The binder covers an exposed strand, and the loop beside it, on a bacterial pyridoxamine 5'-phosphate oxidase N-terminal domain-containing protein. This surface offers backbone hydrogen bonds and a small nonpolar patch flanked by charges.

Target sequence: MSETVKKCLETEGKTSMLATSDKSGKVNVAMFGSLMLVDDSSVLVMLGDNRSFSNLKENPQAACIITLPGKGGMATQGCRLYMKVRTIQEEGEKFKEVKEKIRAKIGGGADMLMHLVMFDIVEARPILDLGQGI

Starting 64-residue minibinder: GRKLVYKETRLYEVESEEEAKQAIIEVARFAISYANEVDKVFPVKITYKLDGNTLEVTLELYDP

Predicted complex (target, then binder):
Amino acid sequence: MSETVKKCLETEGKTSMLATSDKSGKVNVAMFGSLMLVDDSSVLVMLGDNRSFSNLKENPQAACIITLPGKGGMATQGCRLYMKVRTIQEEGEKFKEVKEKIRAKIGGGADMLMHLVMFDIVEARPILDLGQGI
Amino acid sequence: GRKLVYKETRLYEVESEEEAKQAIIEVARFAISYANEVDKVFPVKITYKLDGNTLEVTLELYDP
Repeated sequence: MSETVKKCLETEGKTSMLATSDKSGKVNVAMFGSLMLVDDSSVLVMLGDNRSFSNLKENPQAACIITLPGKGGMATQGCRLYMKVRTIQEEGEKFKEVKEKIRAKIGGGADMLMHLVMFDIVEARPILDLGQGI
Repeated sequence: GRKLVYKETRLYEVESEEEAKQAIIEVARFAISYANEVDKVFPVKITYKLDGNTLEVTLELYDP
């Protein structure tokens, strides 16, 4: 995993948007605040019962765009991740641990989170791809 | 009563029936290993669903 991708995942105040589709290819985009680094090749997202999760049950492919606070427009910092579902945990020690970390940050809103989704990162790209790599 | 204490679905890309069987066996072995590590016996439910080349294997463990 590049240092740029790691920075994107670890920066406080990042904005993350998740793109998913159903089996027919109908797209959905939603903002998510629970994207977390697991290791050099995988990330976690905690999801409720929503269209993003319904899509992932039909189509495990996803894309994420992460933008960092600060400069905008052509100078926007961040990355794009192309991902595939590896596991979905809905009960257990890791599920509870992650849910409690989120509850510490957002309180009772965490009660709506029901699915701990682990994604493999298939590809990473810069926000504006000028051939510079990531 | 019976309380759910672990639930996880694993996704596998499989190209044959043999690969699908090996994925299910892997989940079963994990359940045995987990039970041994915590020195408990759990009621176990394993289900699977094949959609095209994607196999979903779901493991549920319950308190006795």

The binder's first strand pairs with the target's, with backbone hydrogen bonds from K7 to target E90 and E91, T9 to target I88, and L11 to target R86. All structures and effects on binding here come from computation rather than experiment. Each mutant is compared with its parent, the best design so far, and its substitutions carry forward only if it improves on that parent.

## K7N and E8Q

What happens when two charges on the binder's first strand become amides, through K7N and E8Q? The predicted effect is strongly negative. In the parent, K7 forms a salt bridge with target E90, and E8 rests against target T87 and Q89. Asparagine cannot keep that charge pair, a plausible cost, but the mutant has no reliable placement to inspect.

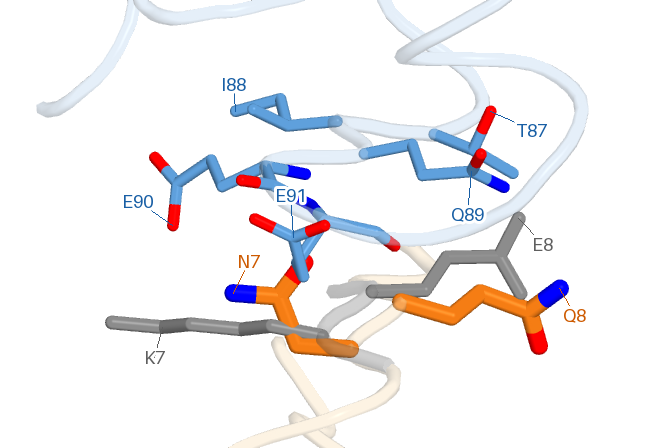
K7N and E8Q overlaid on the parent's pose near target T87 to E91, with old side chains gray, new ones orange and target residues blue. Each close-up shows one of several predicted models, with close polar atoms joined by dashes; the text follows the consensus of the predictions, so the two can differ.

## R10T and E13L

How about R10T and E13L, farther along the strand? Here too the predicted effect is large and negative. The parent's R10 lies against target T87, while E13 pairs with target K84. Leucine offers that lysine no opposite charge, which may matter, though the mutant's position is too uncertain to show new contacts.

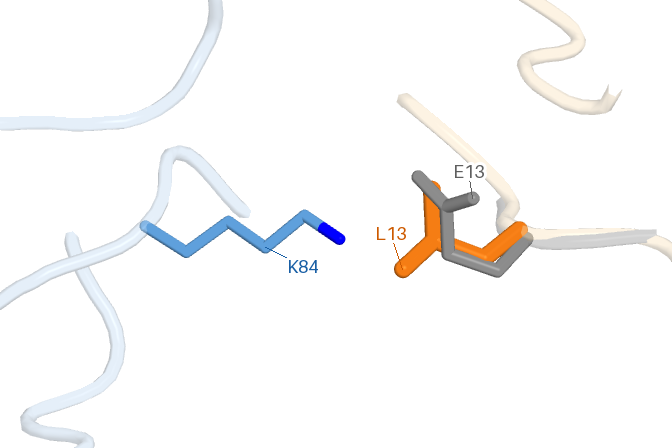
E13L superimposed on the parent's pose beside target K84.

## Y6E and L11F

Does the same strand gain from Y6E with L11F? No, the predicted effect is negative. F11 keeps leucine's backbone bond and its contacts with target P60 and V85, adding packing against R86 and I88. Binder E6, like the tyrosine, only grazes the target, but brings negative charge near target E91 and E93. Repulsion there, or binder E8 losing touch with target T87, could outweigh the added packing.

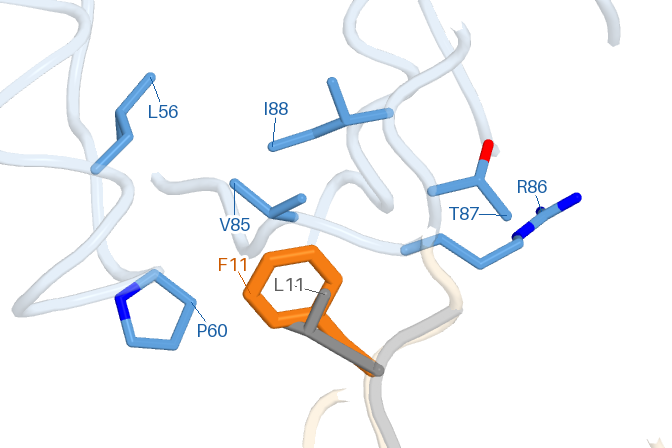
L11F among target P60, V85, R86 and I88.

## L4Y and Y6E

What if Y6E comes with L4Y, in the preceding loop? This pair has a strongly negative predicted effect. Y4 leans on target E91 as leucine does, E6 now hydrogen bonds to target Q89, and binder E8 again loses target T87. Both Y6E mutants fare poorly, suggesting that an acid is unwelcome beside this acidic stretch, although neither isolates it.

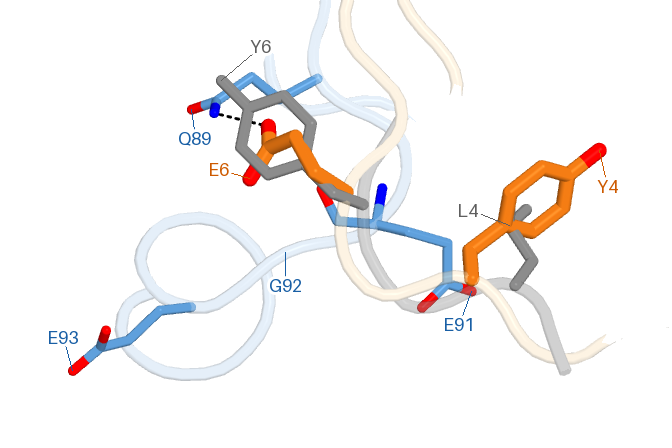
Y6E and L4Y near target Q89, E91, G92 and E93.

## L4H and K7Y

Can the loop and strand take two rings, L4H and K7Y? The predicted effect is negative by a wide margin. The parent's L4 touches target E91, and K7 pairs with target E90. No dependable bound arrangement emerges for the mutant, but as with K7N, the missing positive charge is a reasonable suspect.

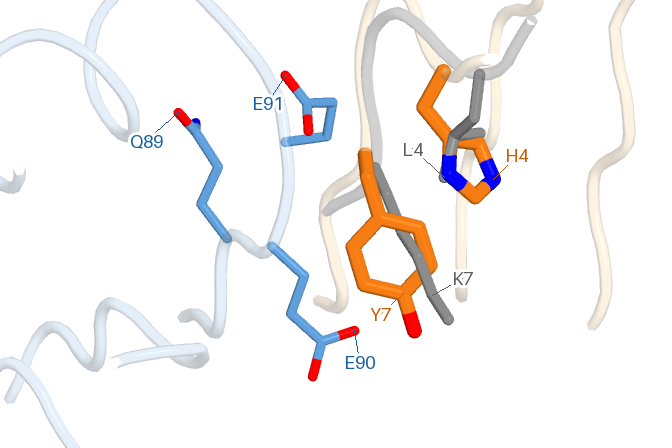
K7Y and L4H laid over the parent's pose at target Q89, E90 and E91.

## T9R and L11V

What do T9R and L11V do in the middle of the strand? Their predicted effect is strongly negative. Both positions keep their backbone bonds, R9 adds a salt bridge to target E90, and V11 still touches target P60 and V85. These contacts do not explain the drop, although the shorter valine may fill the nonpolar patch less well.

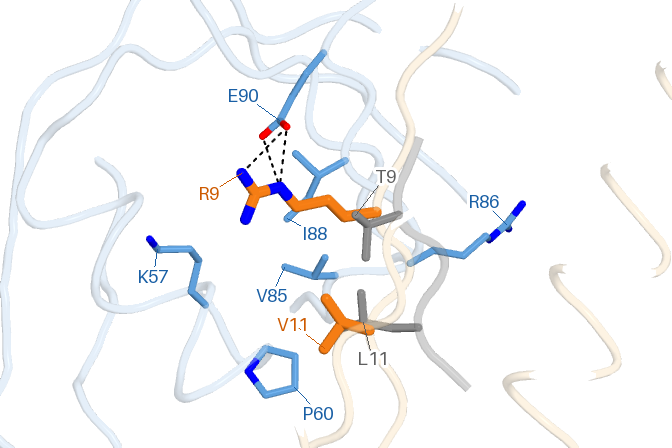
T9R and L11V with target P60, V85, I88 and E90.

## E8W

How does a lone tryptophan substitution, E8W, fare? It has a large negative predicted effect. The parent's glutamate fits against target T87 and Q89, whereas the mutant cannot be placed with confidence. A bulky indole may be a poor match for these polar neighbours.

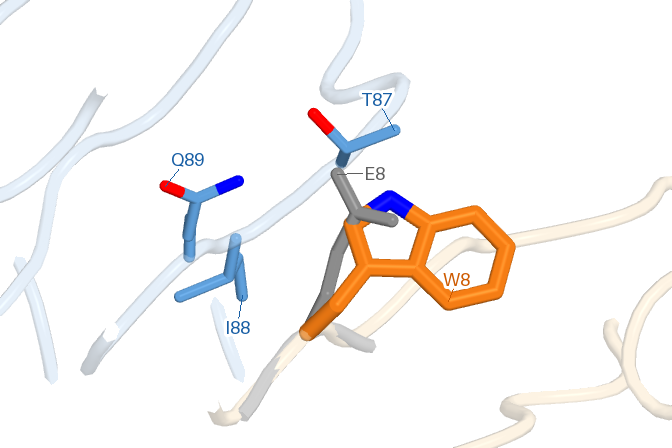
E8W overlaid on the parent's pose beside target T87, I88 and Q89.

## L11F and Y34I

What follows when L11F is paired with Y34I in the binder's helix? The predicted effect comes out negative. F11 gains packing against target R86 and I88 but loses P60, and binder L4 leaves target E91. Neither residue at binder position 34 has a lasting target contact, so any influence from there is probably indirect, through the fold.

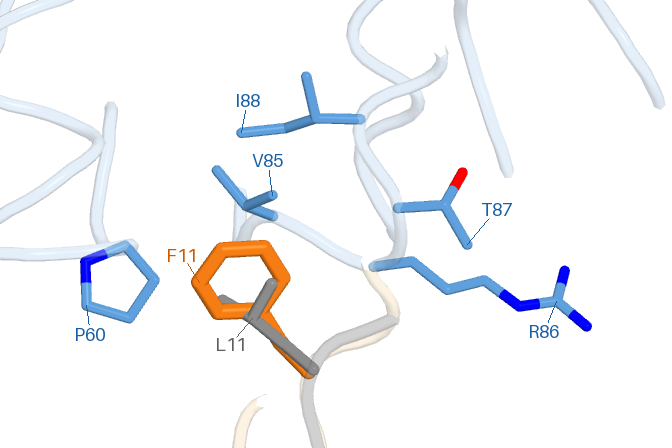
L11F near target P60, V85, R86 and I88.

## Y6F and L11F

And with two phenylalanines on the strand, Y6F and L11F? The predicted effect is positive, and this mutant becomes the parent. F11 spans target P60, V85, R86 and I88, where leucine packs against only P60 and V85. F6 skims the target much as tyrosine does. A broad nonpolar ring plausibly suits the patch, but L11F also appears in two losing mutants, so its partner substitution matters.

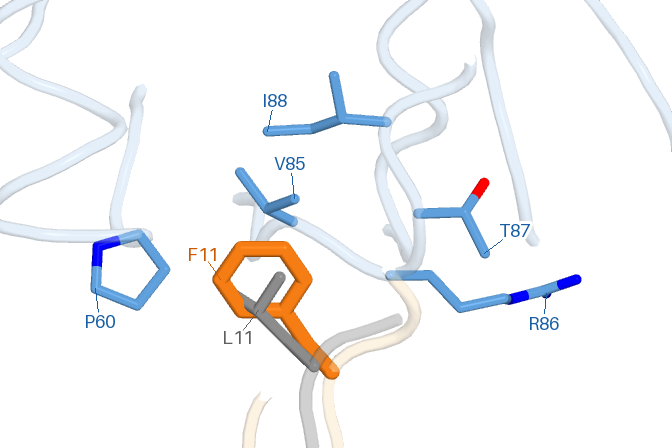
L11F beside target P60 and V85 to I88.

## E56Q

Does E56Q, over on the binder's third strand, make a difference? It does, with a positive predicted effect, and it is carried forward. The glutamate hardly reaches target K57, whereas glutamine hydrogen bonds to that helix residue's backbone. An amide can donate a hydrogen bond and a carboxylate cannot, which likely explains this single substitution's gain.

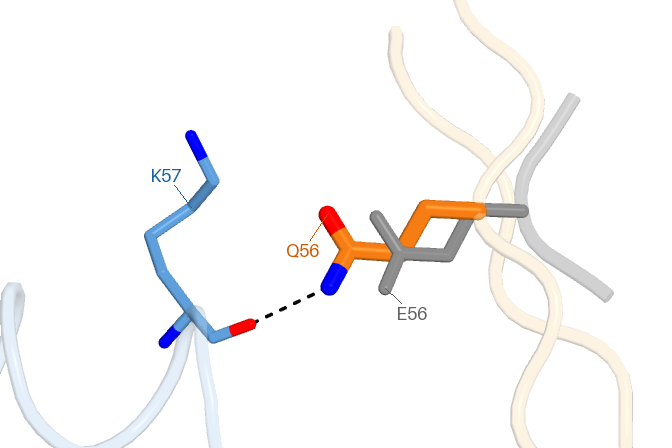
E56Q next to target K57.

## K7L and E13Q

How does the new parent respond to K7L and E13Q, at opposite ends of the pairing strand? The predicted effect is negative. L7 keeps the backbone bonds and lies against target E90 and E91, and Q13 still touches target K84. However, both salt bridges disappear, as does binder L4's contact with target E91. Packing seems an incomplete replacement for complementary charge.

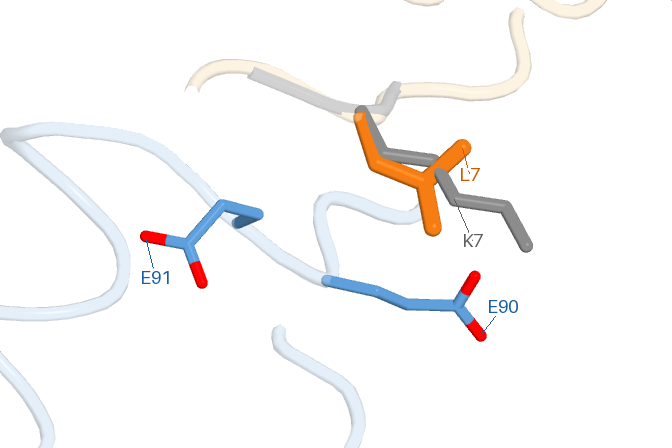
K7L beside target E90 and E91.

## L4Y and F11V

Suppose the loop gains a ring and the strand loses one: what do L4Y and F11V give? A strongly negative predicted effect. Y4 retains leucine's contact with target E91, while V11 keeps target P60, V85 and R86 but falls short of I88. Valine may be too small here, though L4Y also features in an earlier large loss and could share the blame.

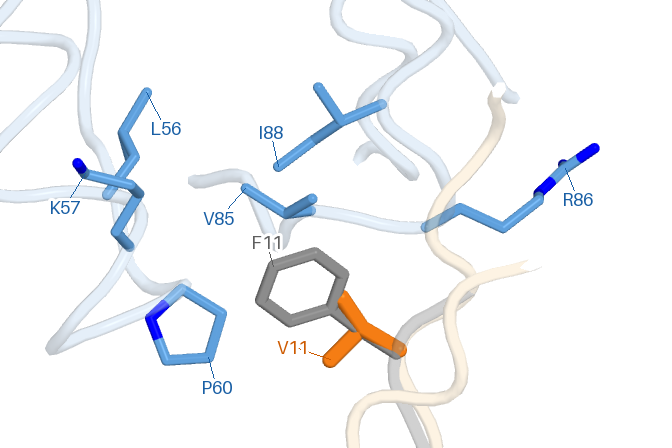
F11V among target P60, V85, R86 and I88.

## E8D and F11L

What comes of trimming two strand side chains with E8D and F11L? The predicted effect is sharply negative. In the parent, E8 touches target T87 and hydrogen bonds to target Q89, and F11 covers the nonpolar patch. Aspartate preserves charge and leucine stays nonpolar, so lost reach is a possible cause, but the mutant's placement is too doubtful to confirm it.

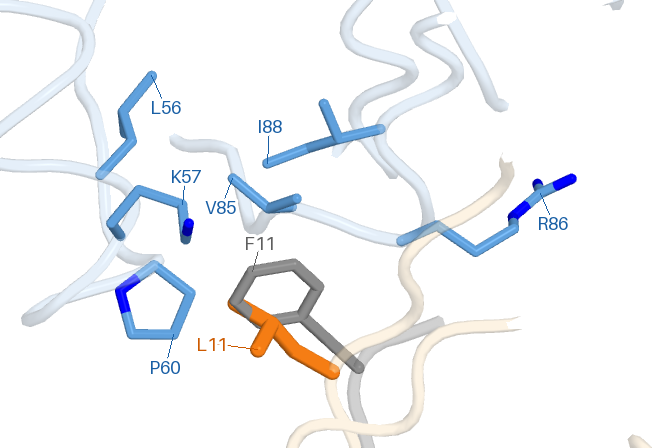
F11L superimposed on the parent's pose near target P60, V85, R86 and I88.

## V38A and T54L

Where do V38A in the helix and T54L on the third strand lead? To a positive predicted effect, so both join the parent. L54 settles against target P60, which threonine scarcely brushes, while position 38 has no persistent contact before or after. Leucine against proline's nonpolar ring is the likelier contributor, though it is not tested alone. The gain comes despite binder R10 nearing the like-charged target R86, and binder E13 losing its packing against target K84.

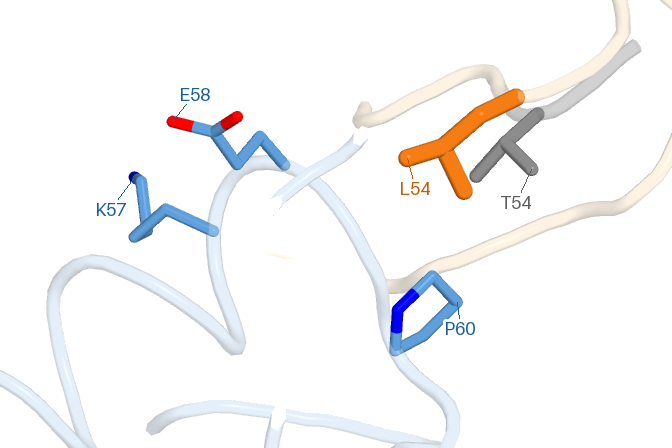
T54L with target K57, E58 and P60.

## A31G and D39G

Do two glycines, A31G in the helix and D39G in a loop, change anything? The predicted effect is about neutral, and the parent stays. Neither position holds a target contact in either design, which may be why the added flexibility makes little difference.

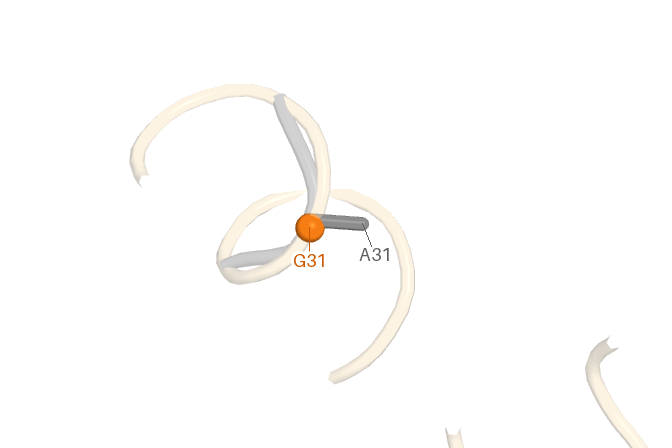
A31G, with no target residue close enough to draw.

## R10F and R29N

What about replacing two arginines, with R10F on the first strand and R29N in the helix? Together they have a negative predicted effect. F10 keeps the contact with target T87 and removes the like charge near target R86, and binder E8 gains a hydrogen bond to T87. Position 29 has no consistent contact either way. The contacts look favorable and leave this loss unexplained.

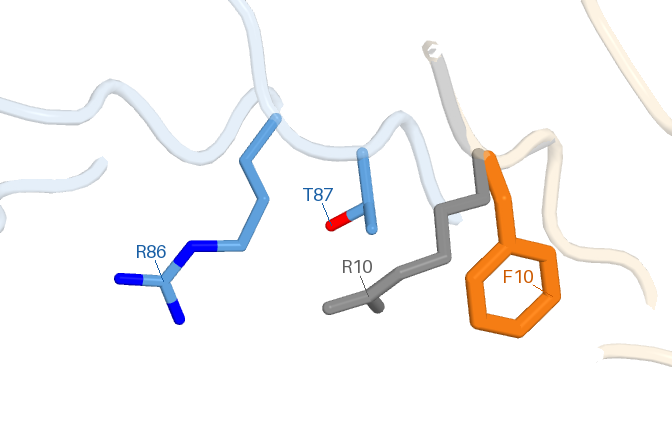
R10F beside target R86 and T87.

## What this target wants

The best design carries Y6F, L11F, V38A, T54L and E56Q. It is predicted to bind far better than the start, with a confidently modelled interface.

Its sequence: GRKLVFKETRFYEVESEEEAKQAIIEVARFAISYANEADKVFPVKITYKLDGNLLQVTLELYDP

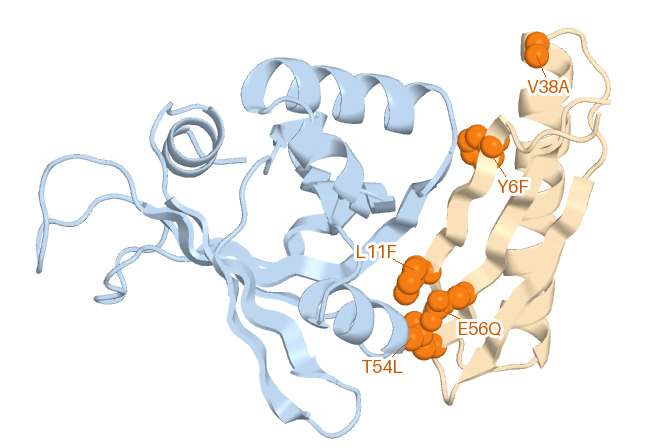
The whole final complex, with the target pale blue, the binder pale orange and side chains that differ from the start as orange spheres.

The predictions favor a binder strand whose positions 7, 9 and 11 pair with the target's backbone between R86 and E91. They favor complementary charges at its ends, K7 for target E90 and E13 for target K84, and a glutamate at position 8 against target T87 and Q89. Binder L4 rests on target E91, and binder D51, never substituted, forms a salt bridge with target K23 in the final model.

For the target's nonpolar patch of P60, V85 and I88, the favored arrangement is phenylalanine at binder position 11, accompanied by F6, with leucine at 54 also meeting P60. Glutamine at binder position 56, bonding to the backbone of target K57, is the one gain traced to a single substitution.

The predictions weigh against tryptophan at binder position 8. From paired substitutions, and so less certainly, they also discourage uncharged residues at 7 and 13, rings at 4, an acid at 6, valine at 11 and replacing R10.